# Fitting a nanobody to a winged helix-turn-helix regulator

How does a binder grip a surface where greasy side chains lie among charges, histidines and exposed backbone? Covering nonpolar atoms is generally favorable, but any polar group buried with them gives up its water and may need a new partner. This is the problem posed by a patch of helix and loop on our target, a winged helix-turn-helix transcriptional regulator from Acidobacteriota.

Target sequence: MKPDDHLFLRIADRLKALSDPNRLKILHALEHHEMCVSEIRDLIGGSQANVSKHLARMRQSGLLEARREGTNVYYRVADSTAFAVCRTVCDALESQAVTERDALARGRAAAGGQIR

The binder is a nanobody (VHH) of 126 residues, whose binding loops are called CDR1, CDR2 and CDR3.

Starting sequence: QVQLQESGGGLVQAGGSLRLSCAASGNTSRIYTMGWYRQAPGKERELVASITVFGNTKYADSVKGRFTISRDNAKNTVYLQMNSLKPEDTAVYYCAALRPSGGSSFYLTEGNANYWGQGTQVTVSS

Co-folded model of the target and the binder:
């Protein structure tokens, strides 16, 4: 399938919404639970204002949706494909870390005479 | 379901250090927070320190600056480094864990843990 300009813009907007460490933590926290702002803040830390700002951005992008229950607003994941994106990147970073450790181990062995 | 095994307690002189460990085993999925409580003779059990799955930490005022909680996700283990120990720190220390269920809190409070270790004695002599 060939993407057009609208698809590229939508892909980019979705990826921008994921490109923040706190928003990634929020996504993971909501994987199995709905939560309100204070519950999310208690898990990930930071200010309520900053957490609310992240939630609004993620909702605007379509990653999350919200429902009202009494005086609380609860958030949930609306687009579960975001987890596949995050998992793919996580797997690649893990593979890269293994490769770097192996290369450092070979380099240390080759450089053993330099240390003495 | 979830088993918590503490280690590292013992007798230490005031000013000394101990490191407690708590290994979690069994079905640890959706354990959002783990922590340490303590109960001294004649006192209520109190939350000493907690750490969430995301690394957010909280401490009782009486231990801030002296105790550090940390976790090793690969080992499902939480540690409590206790420095500058005082006789007032003498207590049984309990590891605890929270798996929330419908409508429950996601953070440890004084009374909401679902899983408890057997406890380990810490005695600080003057």
């Amino acid at each position: 399938m060939k993407p057009d300009d609208h698809l590229f813009l939508r892909i980019a907007d979705r990826l921008k919404a994921l490109s923040d460490p706190n928003r990634l933590k929020i996504l993971h926290a909501l994987e199995h639970h709905e939560m309100c702002v204070s519950e999310i803040r208690d898990l990930i830390g930071g200010s309520q204002a900053n957490v609310s700002k992240h939630l609004a951005r993620m909702r605007q992008s379509g990653l999350l949706e919200a429902r009202r229950e009494g005086t609380n607003v609860y958030y949930r994941v609306a687009d579960s494909t975001a987890f596949a994106v995050c998992r793919t990147v996580c797997d690649a970073l893990e593979s890269q870390a293994v490769t770097e450790r192996d290369a450092l181990a070979r380099g240390r062995a080759a450089a053993g005479g330099q240390i003495r | 379901q979830v088993q918590l095994q503490e280690s590292g307690g013992g007798l230490v002189q005031a000013g000394g250090s101990l490191r407690l460990s708590c290994a979690a085993s069994g079905n640890t999925s959706r354990i959002y927070t783990m922590g340490w409580y303590r109960q001294a003779p004649g006192k209520e059990r109190e939350l000493v320190a907690s750490i969430t799955v995301f690394g957010n930490t909280k401490y009782a005022d009486s231990v801030k600056g002296r105790f550090t909680i940390s976790r090793d996700n690969a080992k499902n283990t939480v540690y409590l480094q206790m420095n500058s120990l005082k006789p007032e720190d003498t207590a049984v220390y309990y590891c605890a864990a929270l798996r929330p269920s419908g409508g429950s809190s996601f953070y440890l409070t004084e009374g909401n843990a679902n899983y408890w270790g057997q406890g380990t004695q810490v005695t600080v002599s003057s």

Numbering runs sequentially along each chain and follows no antibody convention. All structures and outcomes here are computed predictions about the interface, not measurements. Each candidate is made from, and compared with, the best design so far, called the parent.

## CDR3 and the surface around target Met35

Q: The binder's Phe106 rests against target His33, Met35, Glu39 and Leu43. Does Phe106Ile strengthen predicted binding?

A: No, predicted binding gets weaker. The candidate has no reliable bound arrangement, so its contacts are unknown. Isoleucine is also hydrophobic, but its branched shape probably covers this patch less well than a flat ring.

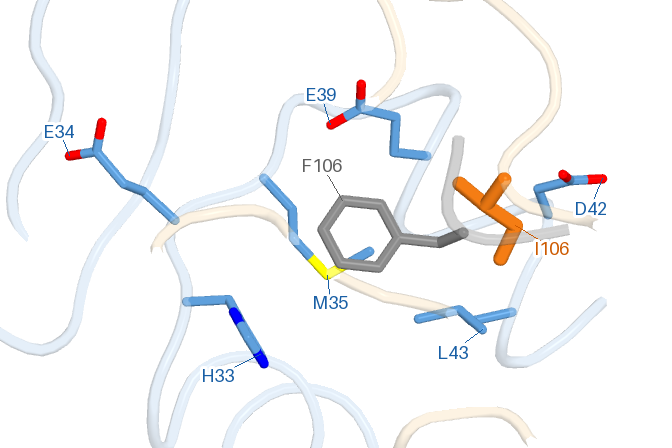
Phe106Ile near target His33, Met35, Glu39 and Leu43, with the old side chain gray, the new one orange and target residues blue. Throughout, dashed lines are the polar contacts of just the one model drawn; the text goes by what most predictions agree on, which may be fewer bonds.

Q: What do you expect when the same ring gives way to a small polar group? Does Phe106Thr make the modelled binder stick better?

A: No, modelled binding is far worse, and the binder's placement is uncertain. Threonine offers even less nonpolar surface than isoleucine, which may explain the larger loss.

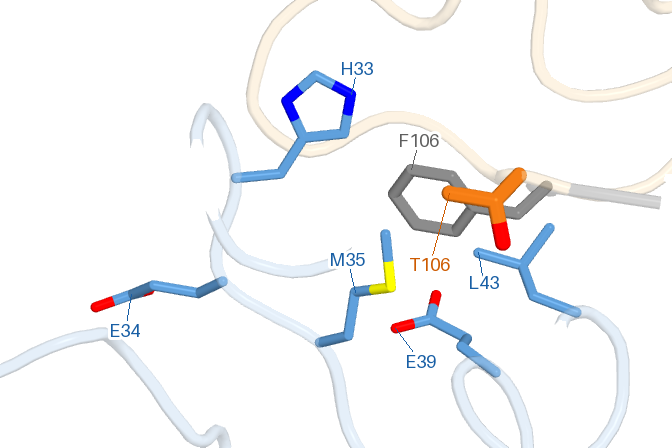
Phe106Thr beside target His33, Met35, Glu39 and Leu43.

Q: Phe106Glu puts an acid where the ring meets target His33 and Glu39. How does it compare with the parent?

A: It is predicted to bind much more weakly. No dependable structure emerges, but losing the ring while bringing negative charge toward target Glu39 is a plausible double penalty.

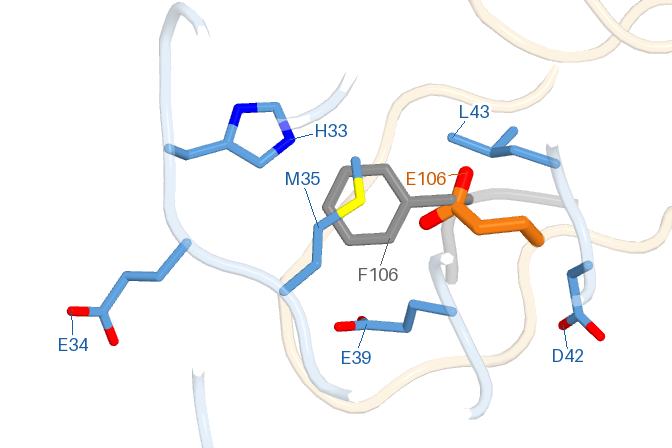
Phe106Glu with target His33, Glu34, Met35, Glu39 and Asp42.

## CDR2 and CDR1 against the target helices

Q: The binder's Phe54, in CDR2, lies among target Lys25, His28, Ala29, Leu43 and Ile44. In which direction does Phe54Met push computed binding?

A: Sharply downward, and the complex cannot be modelled with confidence. Methionine is greasy but flexible, so it may be a poor substitute for a rigid, flat face.

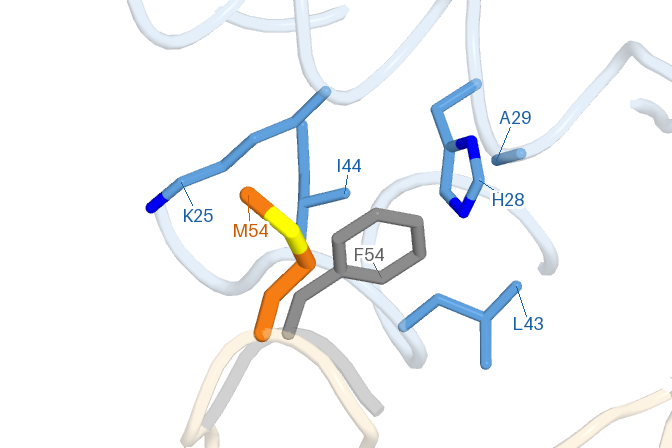
Phe54Met, overlaid on the parent's pose, among target Lys25, His28, Ala29, Leu43 and Ile44.

Q: Phe54Trp offers those same target residues a larger aromatic group. Does it strengthen predicted binding?

A: No, predicted binding gets much weaker, with no trustworthy contacts to inspect. Aromatic character alone seems insufficient, and the fused rings may be too wide for this space.

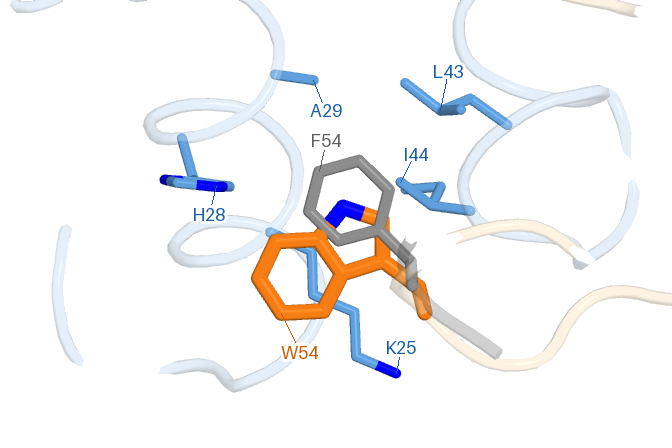
Phe54Trp among target Lys25, His28, Ala29, Leu43 and Ile44.

Q: Also in CDR2, Thr52 touches target Leu43 and hydrogen-bonds to its backbone. Would you expect Thr52Ile to make the binder stick better?

A: No, computed binding is far worse, and the docking is unresolved. Isoleucine keeps threonine's branching but lacks its hydroxyl, so it probably leaves the target backbone without a partner.

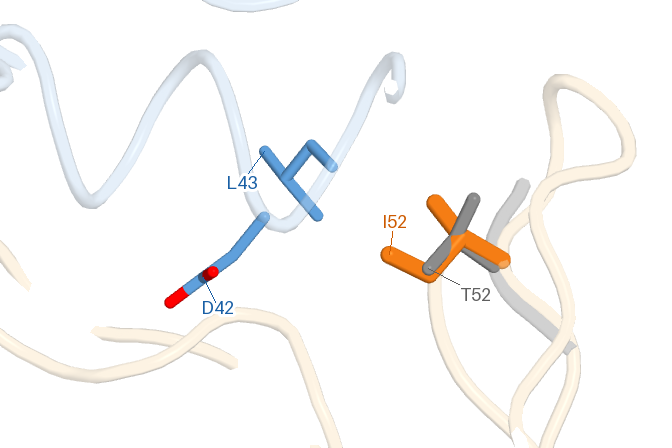
Thr52Ile, superimposed on the parent's pose, beside target Asp42 and Leu43.

Q: In CDR1, Tyr32 hydrogen-bonds to the backbone of target Ala29 and leans on His33, Met35 and Leu43. How does Tyr32Pro compare with the parent?

A: It binds far more weakly in the prediction and finds no convincing placement. Proline removes the aromatic side chain and restricts the loop's backbone, and either change could be responsible.

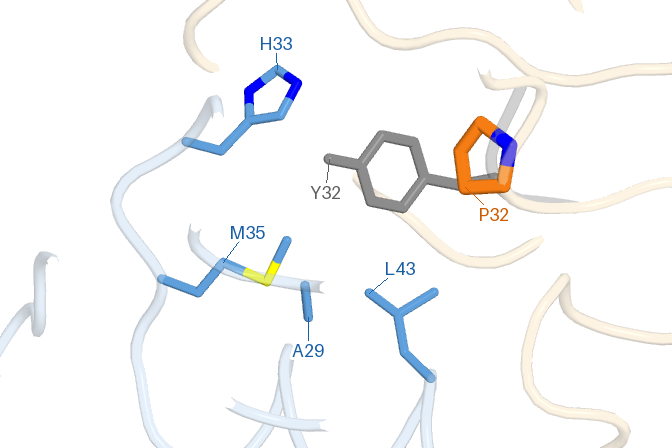
Tyr32Pro, laid onto the parent's pose, with target Ala29, His33, Met35 and Leu43.

Q: Return to the binder's Thr52 and its bond to the target Leu43 backbone. Which way does Thr52Leu push predicted binding?

A: Steeply downward, leaving the geometry in doubt. Leucine and isoleucine branch differently, yet both add bulk and remove the hydroxyl. The position seems to need small size, hydrogen bonding or both.

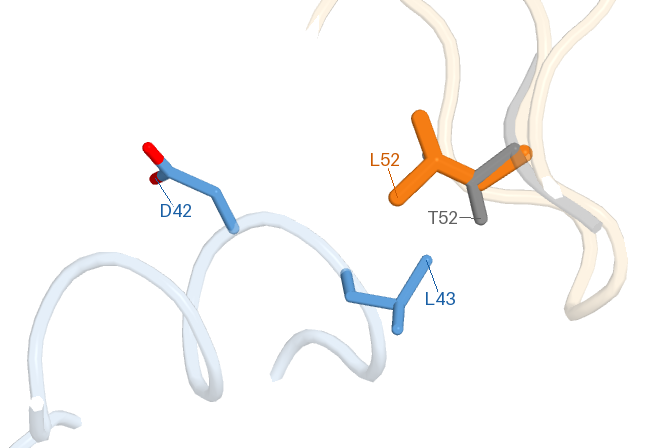
Thr52Leu next to target Asp42 and Leu43.

## CDR3 and the loop at target His33

Q: Phe106Arg places a positive charge where the binder's ring touches target Glu39, His33, Met35 and Leu43. Does it strengthen modelled binding?

A: No, modelled binding gets much weaker, and there is no reliable structure to support a salt bridge. With either charge faring badly, this position appears to depend on nonpolar packing.

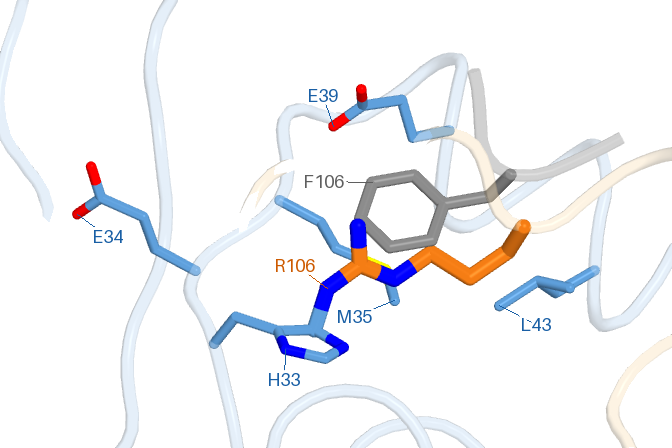
Phe106Arg near target His33, Met35, Glu39 and Leu43.

Q: Pro100, in CDR3, only grazes target His33. In your view, does Pro100Asp improve the predicted grip?

A: No, predicted binding is far worse, with no settled arrangement. So faint a contact does not explain the loss. Proline may instead help hold CDR3 in shape.

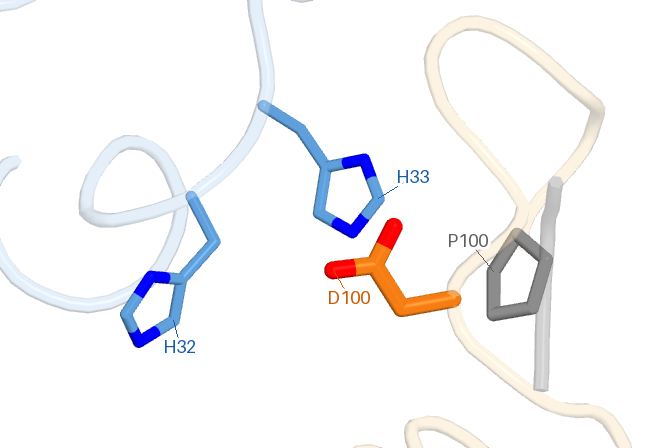
Pro100Asp, overlaid on the parent's pose, near target His32 and His33.

Q: Pro100Lys brings the opposite charge to that glancing contact with target His33. How does it compare with the parent?

A: It is expected to bind more weakly, though the loss is smaller than with aspartate. Its contacts are uncertain. Both mutations may loosen the loop, and the site's acidic residues might further disfavor aspartate. The starting design is still the parent.

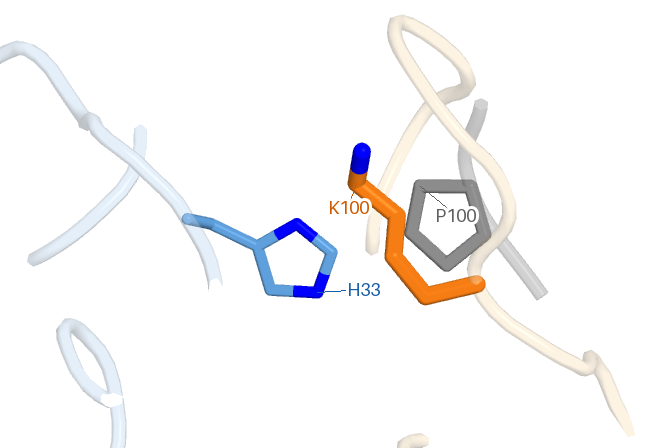
Pro100Lys beside target His33.

## CDR2 and CDR1 around target Leu43 and Ile44

Q: Asn56, in CDR2, hydrogen-bonds to the backbone of target Asp42 and touches Ile44 and Gly45. In which direction does Asn56Val push computed binding?

A: Upward, and this candidate becomes the parent. Valine keeps the Ile44 contact while losing the hydrogen bond and the Gly45 contact. A nonpolar neighbor for Ile44 is probably worth more than a bond that water could also supply.

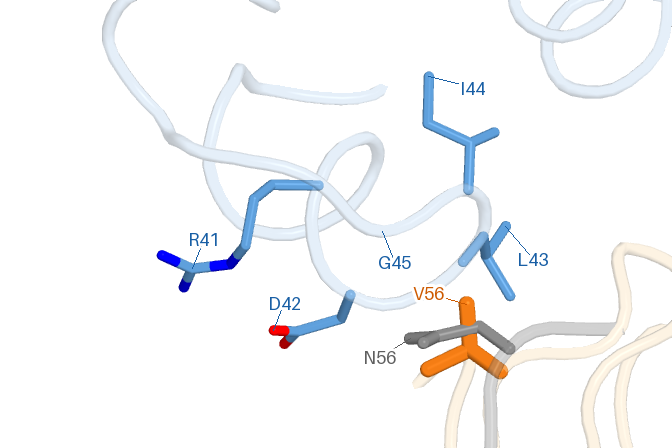
Asn56Val with target Asp42, Leu43, Ile44 and Gly45.

Q: In this parent, the binder's Tyr32 lies against target Ala29, His33, Met35 and Leu43, still bonded to the Ala29 backbone. Does Tyr32Ala strengthen predicted binding?

A: No, predicted binding gets far weaker, and the complex is poorly defined. Alanine lacks proline's backbone restrictions, so the missing side chain is the likelier common cause of both losses.

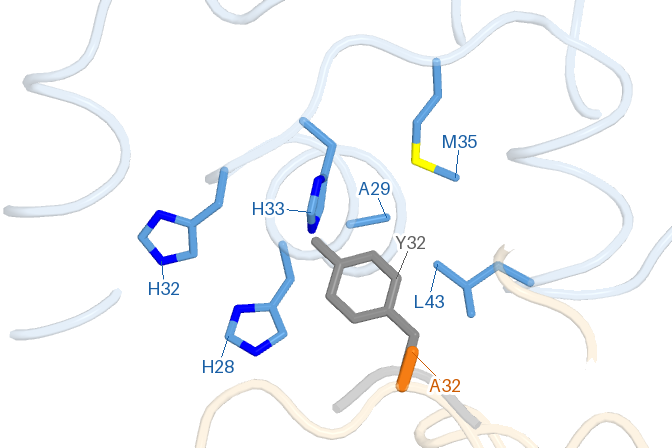
Tyr32Ala near target Ala29, His33, Met35 and Leu43.

Q: Consider the binder's Phe54 again, amid target Lys25, His28, Ala29, Leu43 and Ile44. Would you expect Phe54Leu to make the binder stick better?

A: No, modelled binding is far worse, and no credible bound structure results. Like methionine, leucine is nonpolar but probably cannot reproduce the ring's broad, flat contact.

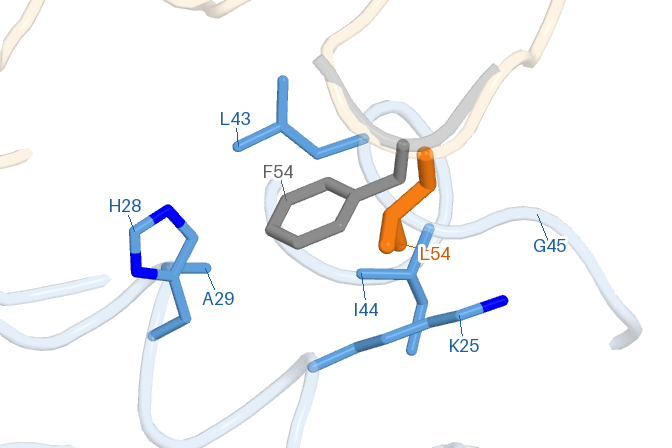
Phe54Leu, overlaid on the parent's pose, among target Lys25, His28, Ala29, Leu43 and Ile44.

Q: Phe54Tyr adds a hydroxyl to the ring that sits among those same target residues. How does it compare with the parent?

A: It is predicted to bind more tightly, and Tyr54 joins Val56 in the parent. The ring keeps its neighbors, and the residue gains hydrogen bonds to target His28 and the Ala29 backbone. The binder's Val56 now also reaches target Leu43. Tyrosine likely preserves the fit while satisfying nearby polar groups.

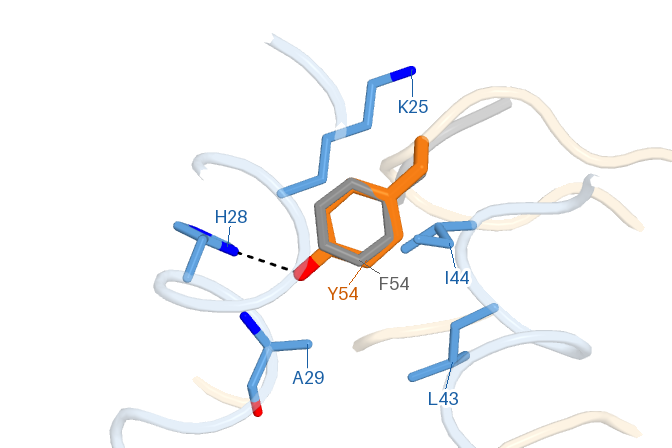
Phe54Tyr among target Lys25, His28, Ala29, Leu43 and Ile44.

## Across the site, from target Asp42 to Ala29

Q: The binder's Tyr107, in CDR3, rests against target Asp42. In which direction does Tyr107Gln push computed binding?

A: Upward, so the parent now carries Gln107 as well. Glutamine stays in contact with target Asp42 and adds a hydrogen bond to its backbone. A flexible amide may suit this polar spot better than a bulky ring.

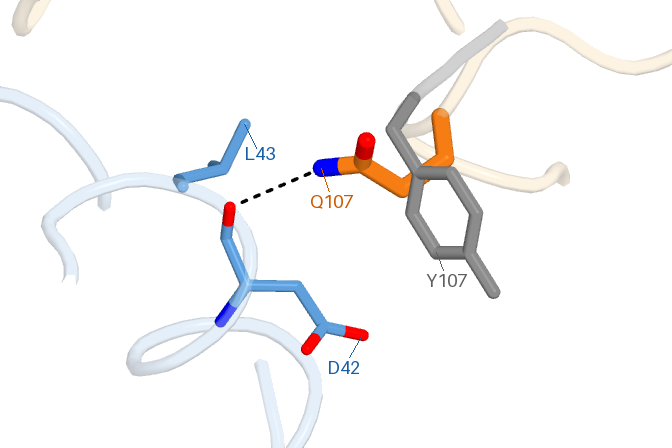
Tyr107Gln beside target Asp42 and Leu43.

Q: The binder's Tyr54 touches target Lys25, His28, Ala29, Leu43 and Ile44, with hydrogen bonds to His28 and the Ala29 backbone. Does Tyr54Leu strengthen predicted binding?

A: No, predicted binding gets much weaker, and the binder cannot be placed reliably. Leucine supplies neither ring nor hydroxyl. Since it also fares badly in place of phenylalanine, the lost hydrogen bonds are probably only part of the cost.

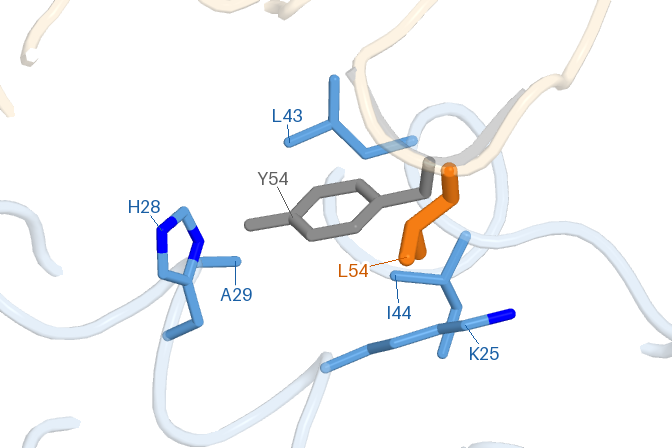
Tyr54Leu, superimposed on the parent's pose, among target Lys25, His28, Ala29, Leu43 and Ile44.

Q: The binder's Tyr32 still bonds to the target Ala29 backbone and lies against Ala29, His33, Met35 and Leu43. In your view, does Tyr32Phe make the binder stick better?

A: No, modelled binding stays roughly where it was, and the parent keeps tyrosine. Phenylalanine loses the hydrogen bond but retains the same neighbors. Set beside the alanine and proline results, this suggests that the ring does most of the work.

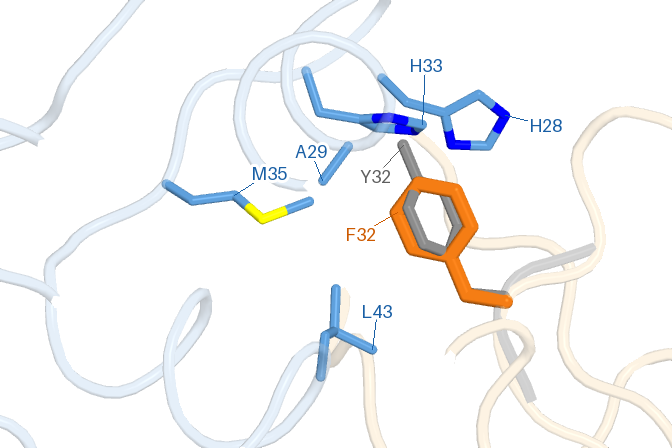
Tyr32Phe near target Ala29, His33, Met35 and Leu43.

## The whole interface

The best design is Phe54Tyr + Asn56Val + Tyr107Gln. It is predicted to bind far better than the starting nanobody, and its interface is modelled with confidence.

Final sequence: QVQLQESGGGLVQAGGSLRLSCAASGNTSRIYTMGWYRQAPGKERELVASITVYGVTKYADSVKGRFTISRDNAKNTVYLQMNSLKPEDTAVYYCAALRPSGGSSFQLTEGNANYWGQGTQVTVSS

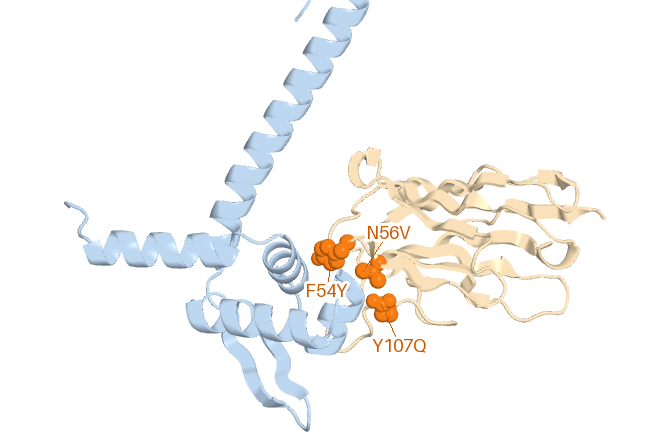
The final complex, with the target pale blue, the binder pale orange and the side chains changed by Phe54Tyr + Asn56Val + Tyr107Gln as orange spheres.

So what does this target want from a binder? The predictions favor aromatic rings at binder positions 32, 54 and 106, gathered around target Leu43. Position 32 accepts tyrosine or phenylalanine, and 106 prefers phenylalanine to every replacement tried. Position 54 does best with tyrosine, which adds hydrogen bonds to target His28 and the Ala29 backbone.

Around these rings, the predictions favor the binder's small Thr52 bonded to the target Leu43 backbone, nonpolar Val56 against target Leu43 and Ile44, and polar Gln107 at the target Asp42 backbone. They also favor keeping the binder's Pro100, perhaps for loop shape. They argue against removing any of the three rings, enlarging position 54 to tryptophan, putting a bulky hydrophobic side chain at 52, or introducing a charge at 100 or 106.